The starting design is a nanobody that lies across a helix and the neighboring strands of an archaeal CRM domain-containing protein. All structures and outcomes here are predictions, with no measured affinity behind them.

Target sequence: MQNIHDLEPVLRIGKNGVTENIINDIKILVKKKKNVKIKVLRSALSSATMKDIADKILKETNLRIIQLRGHSIVVSR

Starting nanobody sequence: QVQLVESGGGLVQAEGSLRLSCLVSGDIFDLYVIGWYRQAPGKQREFVARITFLDSKTYADSVRGRFTISKDNSKKTLYLQMGSLQPEDTAVYYCRLRSNGDYWGQGTQVTVSS

Modelled complex:
């Protein structure tokens, strides 16, 4: 079983924040991977916190957040 | 060990109101979503409402405007205020917590008579 600390990010959230396209990409990726690591770029954090980003993902998906560390979020089905 | 216990169900006449409660015990990861699902006889379990750790709320179309989800963090309790109840709202209502784990309560029966 893959250690979530060793996951490589497969999505990046940038200046446009958590868009509909990002939400759709997360949904597609979690069908293929149990755990998906998302990197949040500094440009996304000028107007939002890491918790704001996490909250929008939770609001708009039926996923879990299993880790928030630094600028990375790991989501799971 | 996380446990969810629902209460507040019962028999109510159409157009009536009920408030459901879900008591959460155990330690949970602070980035969570908690909500309500329901299952009528012979139907699949369906989403009703959810609320995130930052109080962002989402409702199913069938209940929007009639039901209000809320939580009291100090009491570790989730609520569902149900108003304008109709017979089609009759179901077992389940509390569900999604955090680093995925947890369900045992359910509470709501019966709406005409």
């Amino acid at each position: 079983m893959q250690n979530i600390h060793d996951l490589e990010p497969v999505l990046r959230i940038g200046k446009n924040g958590v868009t509909e396209n990002i939400i759709n990409d997360i949904k597609i990726l979690v069908k293929k991977k149990k755990n998906v690591k998302i990197k949040v770029l500094r440009s996304a954090l000028s107007s939002a916190t890491m918790k704001d980003i996490a909250d929008k993902i939770l609001k708009e998906t039926n996923l879990r957040i299993i880790q928030l560390r630094g600028h990375s979020i790991v989501v799971s089905r | 060990q996380v446990q969810l216990v629902e209460s507040g169900g019962g028999l109510v006449q159409a157009e009536g109101s009920l408030r459901l409660s879900c008591l959460v015990s155990g330690d949970i990861f602070d980035l969570y979503v908690i909500g309500w699902y329901r299952q009528a006889p012979g139907k699949q379990r369906e989403f009703v409402a959810r609320i995130t750790f930052l109080d962002s709320k989402t409702y199913a179309d069938s209940v929007r405007g009639r039901f209000t989800i809320s939580k009291d963090n100090s009491k570790k309790t989730l609520y569902l205020q149900m108003g304008s109840l109709q017979p089609e709202d009759t179901a077992v209502y389940y509390c569900r917590l999604r955090s680093n784990g995925d947890y369900w309560g045992q359910g509470t029966q709501v019966t709406v008579s005409s």

Residues are numbered sequentially along each chain, without an antibody numbering scheme. The nanobody's CDR2 covers the helix: T52 and S56 hydrogen bond to target D55, F53 rests against target K51, D55 and L58, and R50 reaches the backbone of target K59. In CDR1, D30 forms a salt bridge with target K51, while F29 and L31 meet the hydrophobic strand residues I65, I66 and L68 of the target. CDR3 approaches target N62 and R64. Every substitution is in the nanobody, and each variant is built on and compared with the working design, the best one so far.

F29Y/R96F is predicted to be tolerated, with no real change. In CDR1, tyrosine only brushes the target strand where phenylalanine lay against I66. In CDR3, R96 gives up a marginal contact with target N62, and the binder's D102 gains a salt bridge to target R64. These shifts may offset each other, and the starting design stays in place.

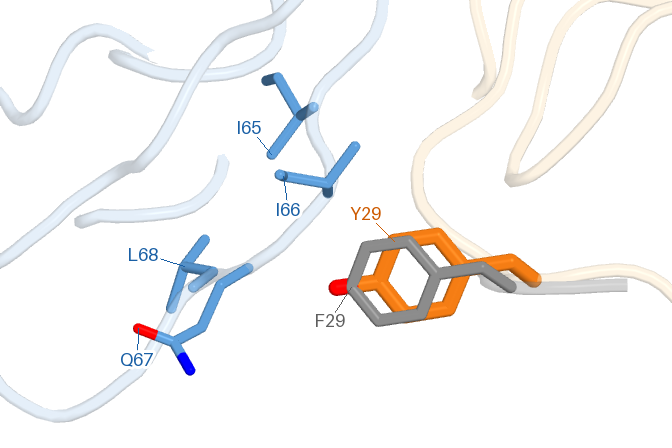
F29Y beside target I65, I66, Q67 and L68, with the old side chain in gray, the new one in orange and target residues in blue. Each close-up shows one of several predicted models, with close polar atoms joined by dashes; the discussion ignores those that don't recur across predictions.

F53S/S99M is strongly disfavored by the calculation and yields no reliable binding mode. Serine is too small to replace the F53 ring over target L58 and the stem of K51, while methionine adds bulk at a CDR3 position that only grazed the target. The lost ring is a plausible cause, though the two are not separated.

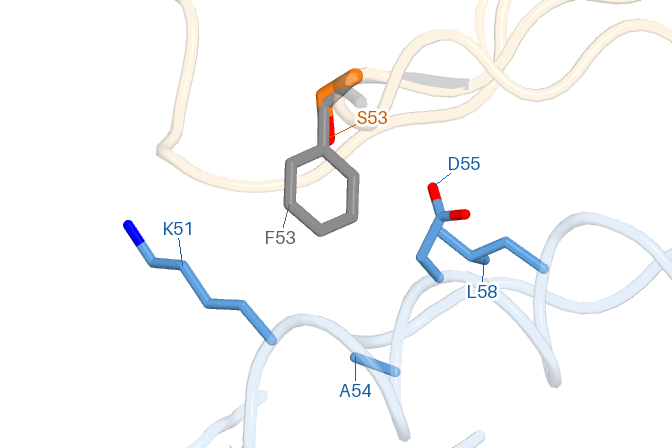
F53S overlaid on the earlier pose, with target K51, A54, D55 and L58.

F29L/S99Y/D102T is expected to be a much weaker binder, and its position on the target is uncertain. It removes the aromatic ring against target I66, enlarges residue 99 and takes away an acid near target R64. Any of these could contribute.

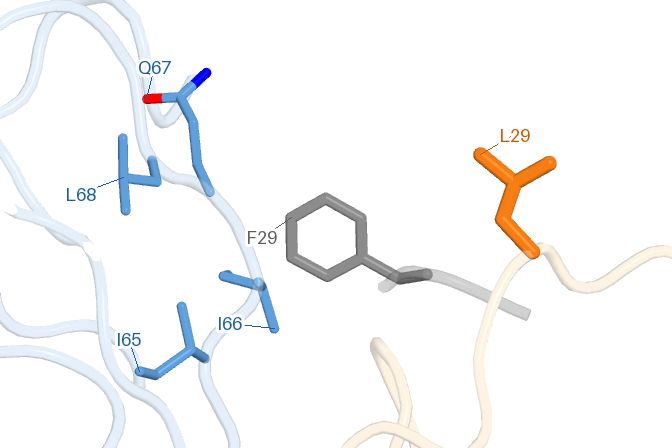
F29L overlaid on the earlier pose, with target I65 through L68.

L54I/S56D brings a large predicted loss, leaving no dependable pose. Both CDR2 residues contacted target D55, S56 through a hydrogen bond. Aspartate would replace that donor with a negative charge facing another, and isoleucine branches closer to the loop backbone than leucine does.

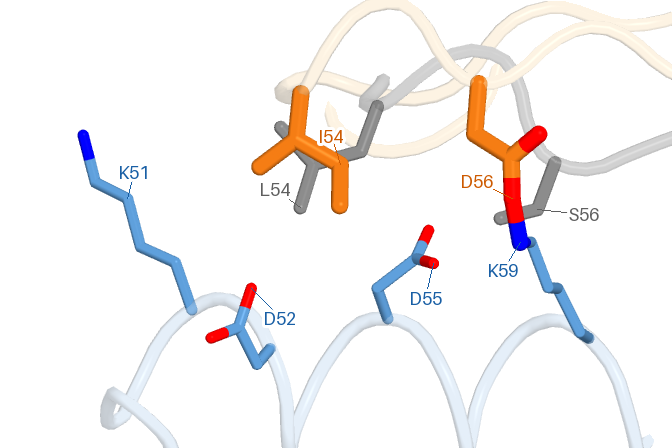
S56D and L54I near target K51, D52, D55 and K59.

L54V/R98G is predicted to be severely damaging, and the complex cannot be placed with confidence. Valine shortens the side chain resting on target D55. Glycine removes the CDR3 arginine that hydrogen bonded to the backbone of target N62 and R77, and may also loosen the loop.

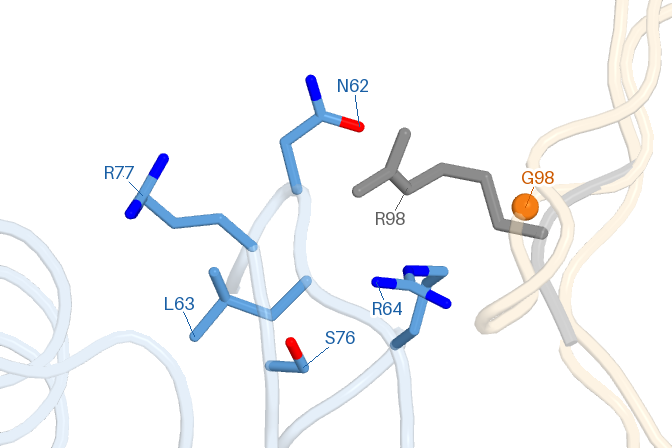
R98G overlaid on the earlier pose, with target N62, L63, R64 and R77.

D30P/N100V is predicted to be advantageous. Valine keeps the backbone hydrogen bond from residue 100 to target R64 and adds packing against target I66, a natural partner for a branched nonpolar side chain. Proline gives up the salt bridge to target K51 and makes no lasting contact, so that ion pair is dispensable in this setting. The new packing may explain the gain, although proline could also help by stiffening CDR1. This variant becomes the working design.

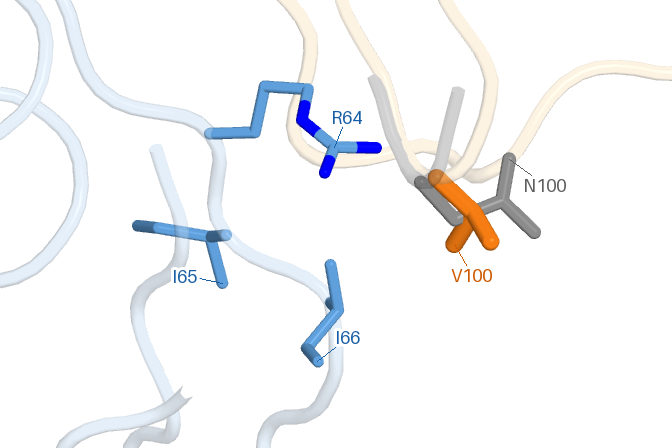
N100V beside target R64, I65 and I66.

The calculation strongly disfavors T52I/F53L/R98N and finds no convincing pose. Isoleucine lacks the hydroxyl through which T52 bonded to target D55, leucine offers the helix less surface than F53, and asparagine has less reach toward target N62 than R98. With so much altered, the cause remains open.

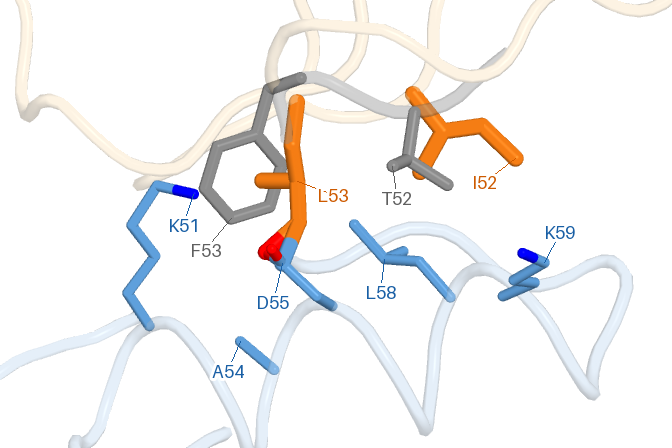
F53L and T52I against target K51, A54, D55, L58 and K59.

T52I/T58A also gives a large predicted loss, with no settled binding mode. The binder's T58 only skimmed target K59, whereas T52 both bonded to target D55 and fitted against L58 and K59. Suspicion therefore falls mainly on T52I, which would put a larger, nonpolar group beside the carboxylate.

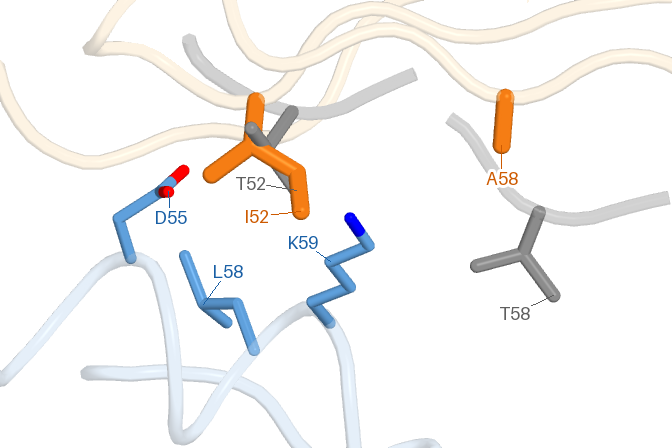
T52I and T58A near target D55, L58 and K59.

T52I/F53Y/S56R is expected to bind far more weakly, and no trustworthy pose emerges. Both hydroxyls that bonded to target D55 are gone, and the ring at 53 gains a polar tip. Arginine could in principle pair with the aspartate, but it is much longer than serine and would lie near the positive charge of target K59.

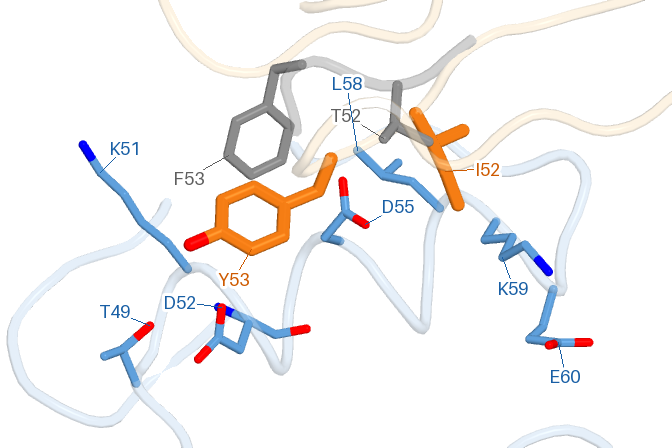
F53Y and T52I overlaid on the earlier pose, with target K51, D52, D55, L58 and K59.

R50T/S99Y is predicted to be highly damaging. Here the complex can still be inspected: threonine no longer makes the hydrogen bond from R50 to the backbone of target K59, and tyrosine at 99 engages the target no more than serine did. The binder's F29 also loses its packing on target I65, I66 and Q67, which new contact between R98 and target N62 evidently does not offset.

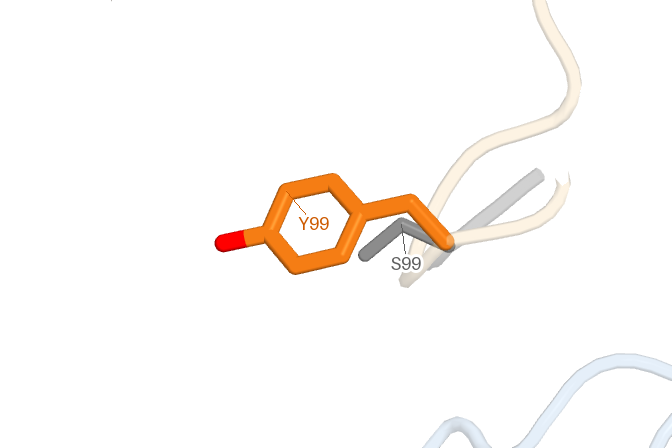
S99Y, with no target residue close enough to be drawn.

For R50L/R98N/G101K, the prediction is a steep loss with no reliable pose. Leucine cannot donate a hydrogen bond to the backbone of target K59, and asparagine shortens the side chain that bonded to target N62. Lysine adds a positive charge to CDR3 near target R64, where repulsion is possible.

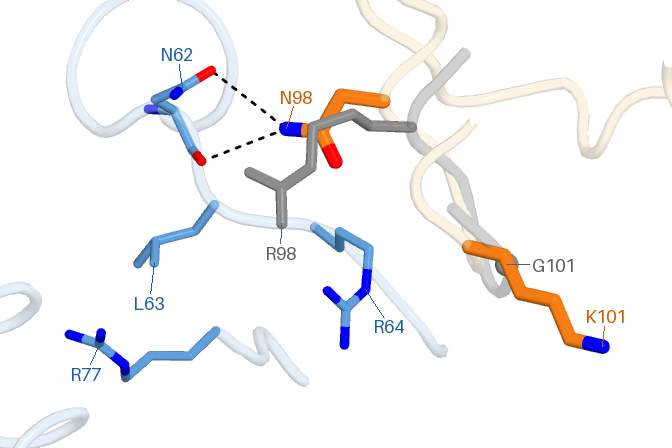
R98N and G101K near target N62, L63, R64 and R77.

V33A/T58V/S99A is favored by the calculation. Valine at 58 packs against target K59, whose long hydrocarbon stem suits a nonpolar neighbor. Alanine at 33 retreats from target L58, and alanine at 99 remains peripheral. Around them, R50 adds a hydrogen bond to the backbone of target L58 and F53 gains contact with target A54, while F29 lets go of target Q67. This suggests that CDR2 settles more closely onto the helix, though no single substitution can be credited. All three are carried into the working design.

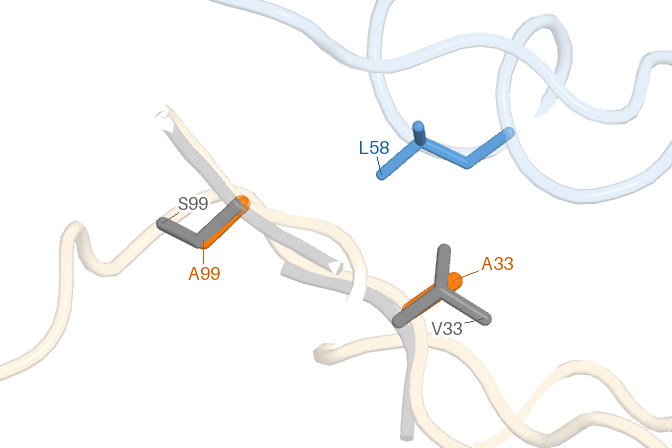
S99A and V33A, with target L58.

L31R/F53N/K57T is expected to be a far weaker binder and has no well-defined pose. L31 lay among target K51, I65 and L68, so arginine would bring charge into a largely nonpolar patch beside a lysine. Asparagine strips away the adjacent ring at 53. The binder's K57 had little contact to lose.

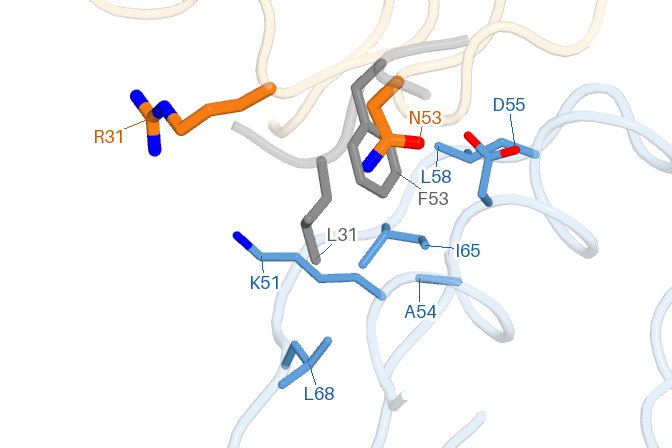
F53N and L31R overlaid on the earlier pose, with target K51, A54, D55, L58, I65 and L68.

A large predicted loss follows L31V/T52Q/G101A, again without a credible pose. Valine retains the nonpolar character of L31 but has less reach toward target I65 and L68. Glutamine can donate a hydrogen bond, yet may be too long for the space T52 occupies beside target D55. Alanine adds a methyl group at the margin, near target R64.

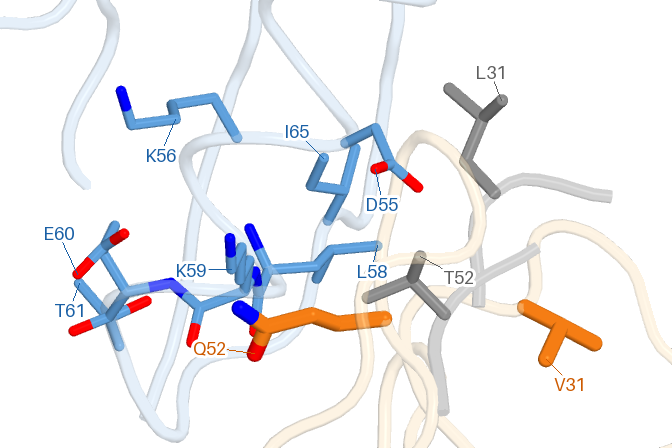
T52Q and L31V overlaid on the earlier pose, with target D55, L58, K59 and I65.

F53I/S56K is heavily disfavored by the calculation, which leaves its placement unresolved. Isoleucine is hydrophobic but lacks the flat face that F53 spread over the helix. Lysine replaces a short hydrogen bond donor to target D55 with a long cation beside target K59. Since acidic and basic replacements at 56 have both appeared in much poorer variants, fit may matter more there than charge.

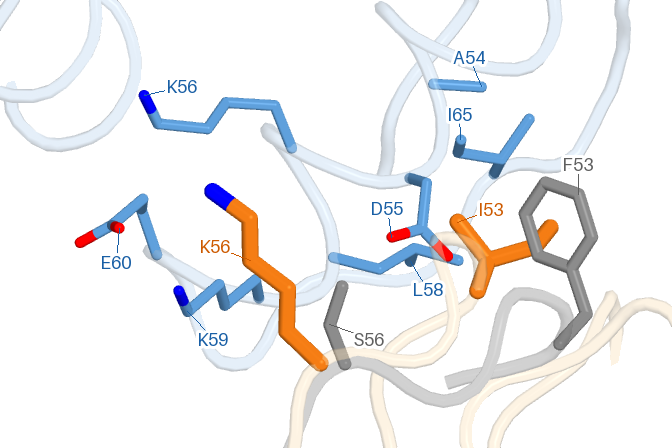
F53I and S56K overlaid on the earlier pose, with target A54, D55, L58 and K59.

R50N/L54Y/D102G is predicted to be very damaging, with no dependable model of the complex. Asparagine is probably too short to bond to the backbone of target L58 and K59 as R50 did. Tyrosine may crowd the spot where L54 packed on target D55 and bonded to it through the backbone, and glycine removes the acid near target R64.

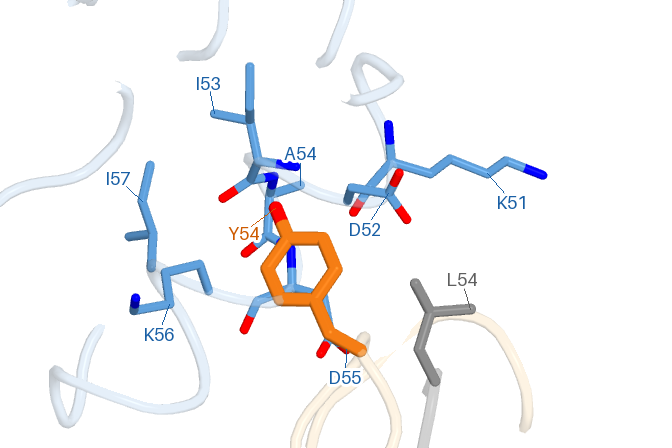
L54Y overlaid on the earlier pose, with target residues K51 through I57.

I28V/R98Q/A99S is predicted to be tolerated, roughly matching the working design without replacing it. Glutamine at 98 bonds to the backbone of target T61 and L63 and no longer sets a positive charge beside target R64. The binder's R96 takes over the bond to the N62 backbone, and D102 packs on R64. In exchange, F29 and L31 lose packing on the target strand. Residue 28 stays out of contact and residue 99 stays marginal. Arginine is thus not the only workable residue at 98.

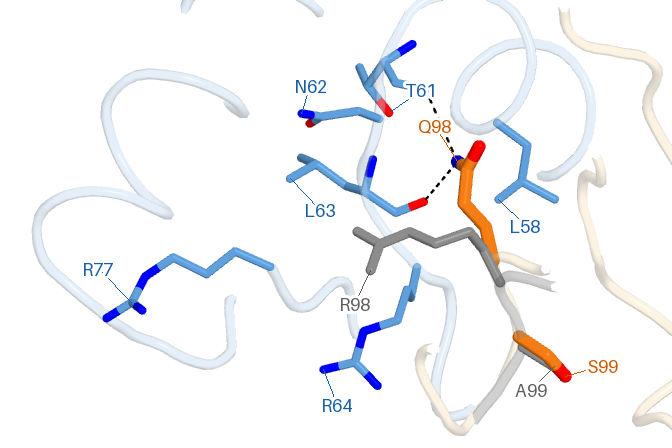
R98Q and A99S near target T61, N62, L63 and R64.

K57T/R96S/R98H is expected to be a much weaker binder. Histidine only grazes target L63 and R64, losing the bond to the N62 backbone, and serine at 96 does not step in as arginine did alongside Q98. The binder's V100 also loses its backbone bond to target R64 and its packing on I66, while position 57 stays peripheral. The loss probably reflects CDR3 releasing this edge of the site.

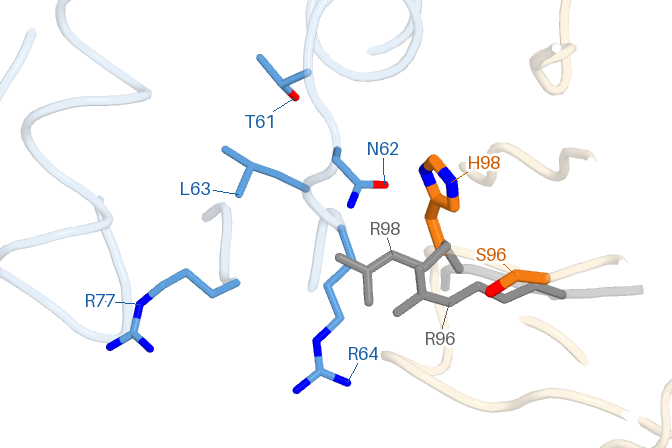
R98H and R96S near target T61, N62, L63, R64 and R77.

L31F/R50S/F53G produces a large predicted loss and no reliable pose. Glycine removes the ring on the helix, and serine is unlikely to reach the target backbone that R50 held. Phenylalanine at 31 may not fit the leucine's place against target I65 and L68, but its own effect cannot be isolated.

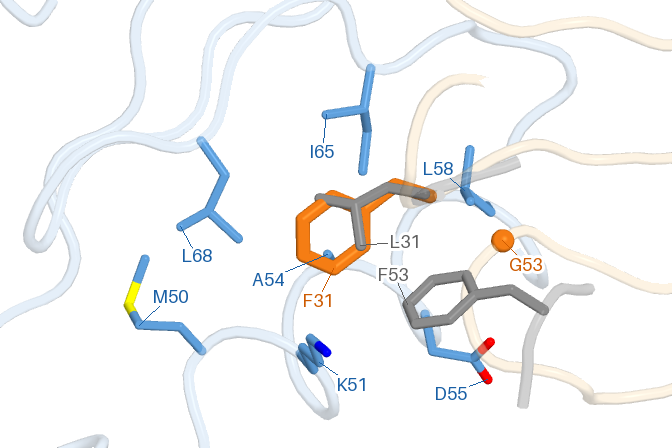
L31F and F53G overlaid on the earlier pose, with target K51, A54, D55, L58, I65 and L68.

The best design overall is the starting nanobody with D30P/V33A/T58V/S99A/N100V. It is expected to be a much stronger binder than the start, and its interface is modelled with confidence.

Final nanobody sequence: QVQLVESGGGLVQAEGSLRLSCLVSGDIFPLYAIGWYRQAPGKQREFVARITFLDSKVYADSVRGRFTISKDNSKKTLYLQMGSLQPEDTAVYYCRLRAVGDYWGQGTQVTVSS

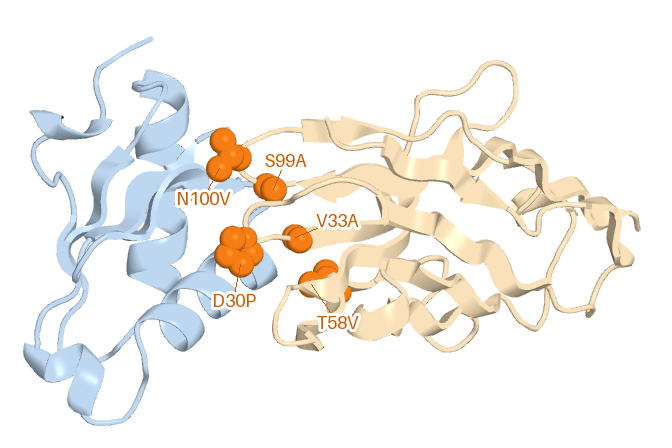
The final complex, with the target in pale blue, the nanobody in pale orange and the side chains that differ from the start as orange spheres.

Against this target, the predictions favor a close fit of CDR2 to the helix. That means small hydroxyl side chains, T52 and S56, bonding to target D55 with L54 alongside; the F53 ring across target K51, A54, D55 and L58; and the long donor R50 reaching the backbone of target L58 and K59. In CDR1, L31 covers target I65 and L68, and an aromatic residue at 29 lies by I66. In CDR3, position 98 suits a long donor, arginine or glutamine, that can bond to the target backbone from T61 to L63. The predicted gains come with added nonpolar contact, V58 on target K59 and V100 on target I66, the latter keeping its backbone bond to R64. They also come with small residues at 33 and 99 and proline at 30, and do not require the salt bridge to target K51.

The predictions argue against bulk at 99, charge at 56, a larger residue at 52, and replacement of L31, R50, F53 or L54, even by chemically similar residues. Because every variant combines substitutions, these preferences are inferred from recurring patterns and are not established for any position alone.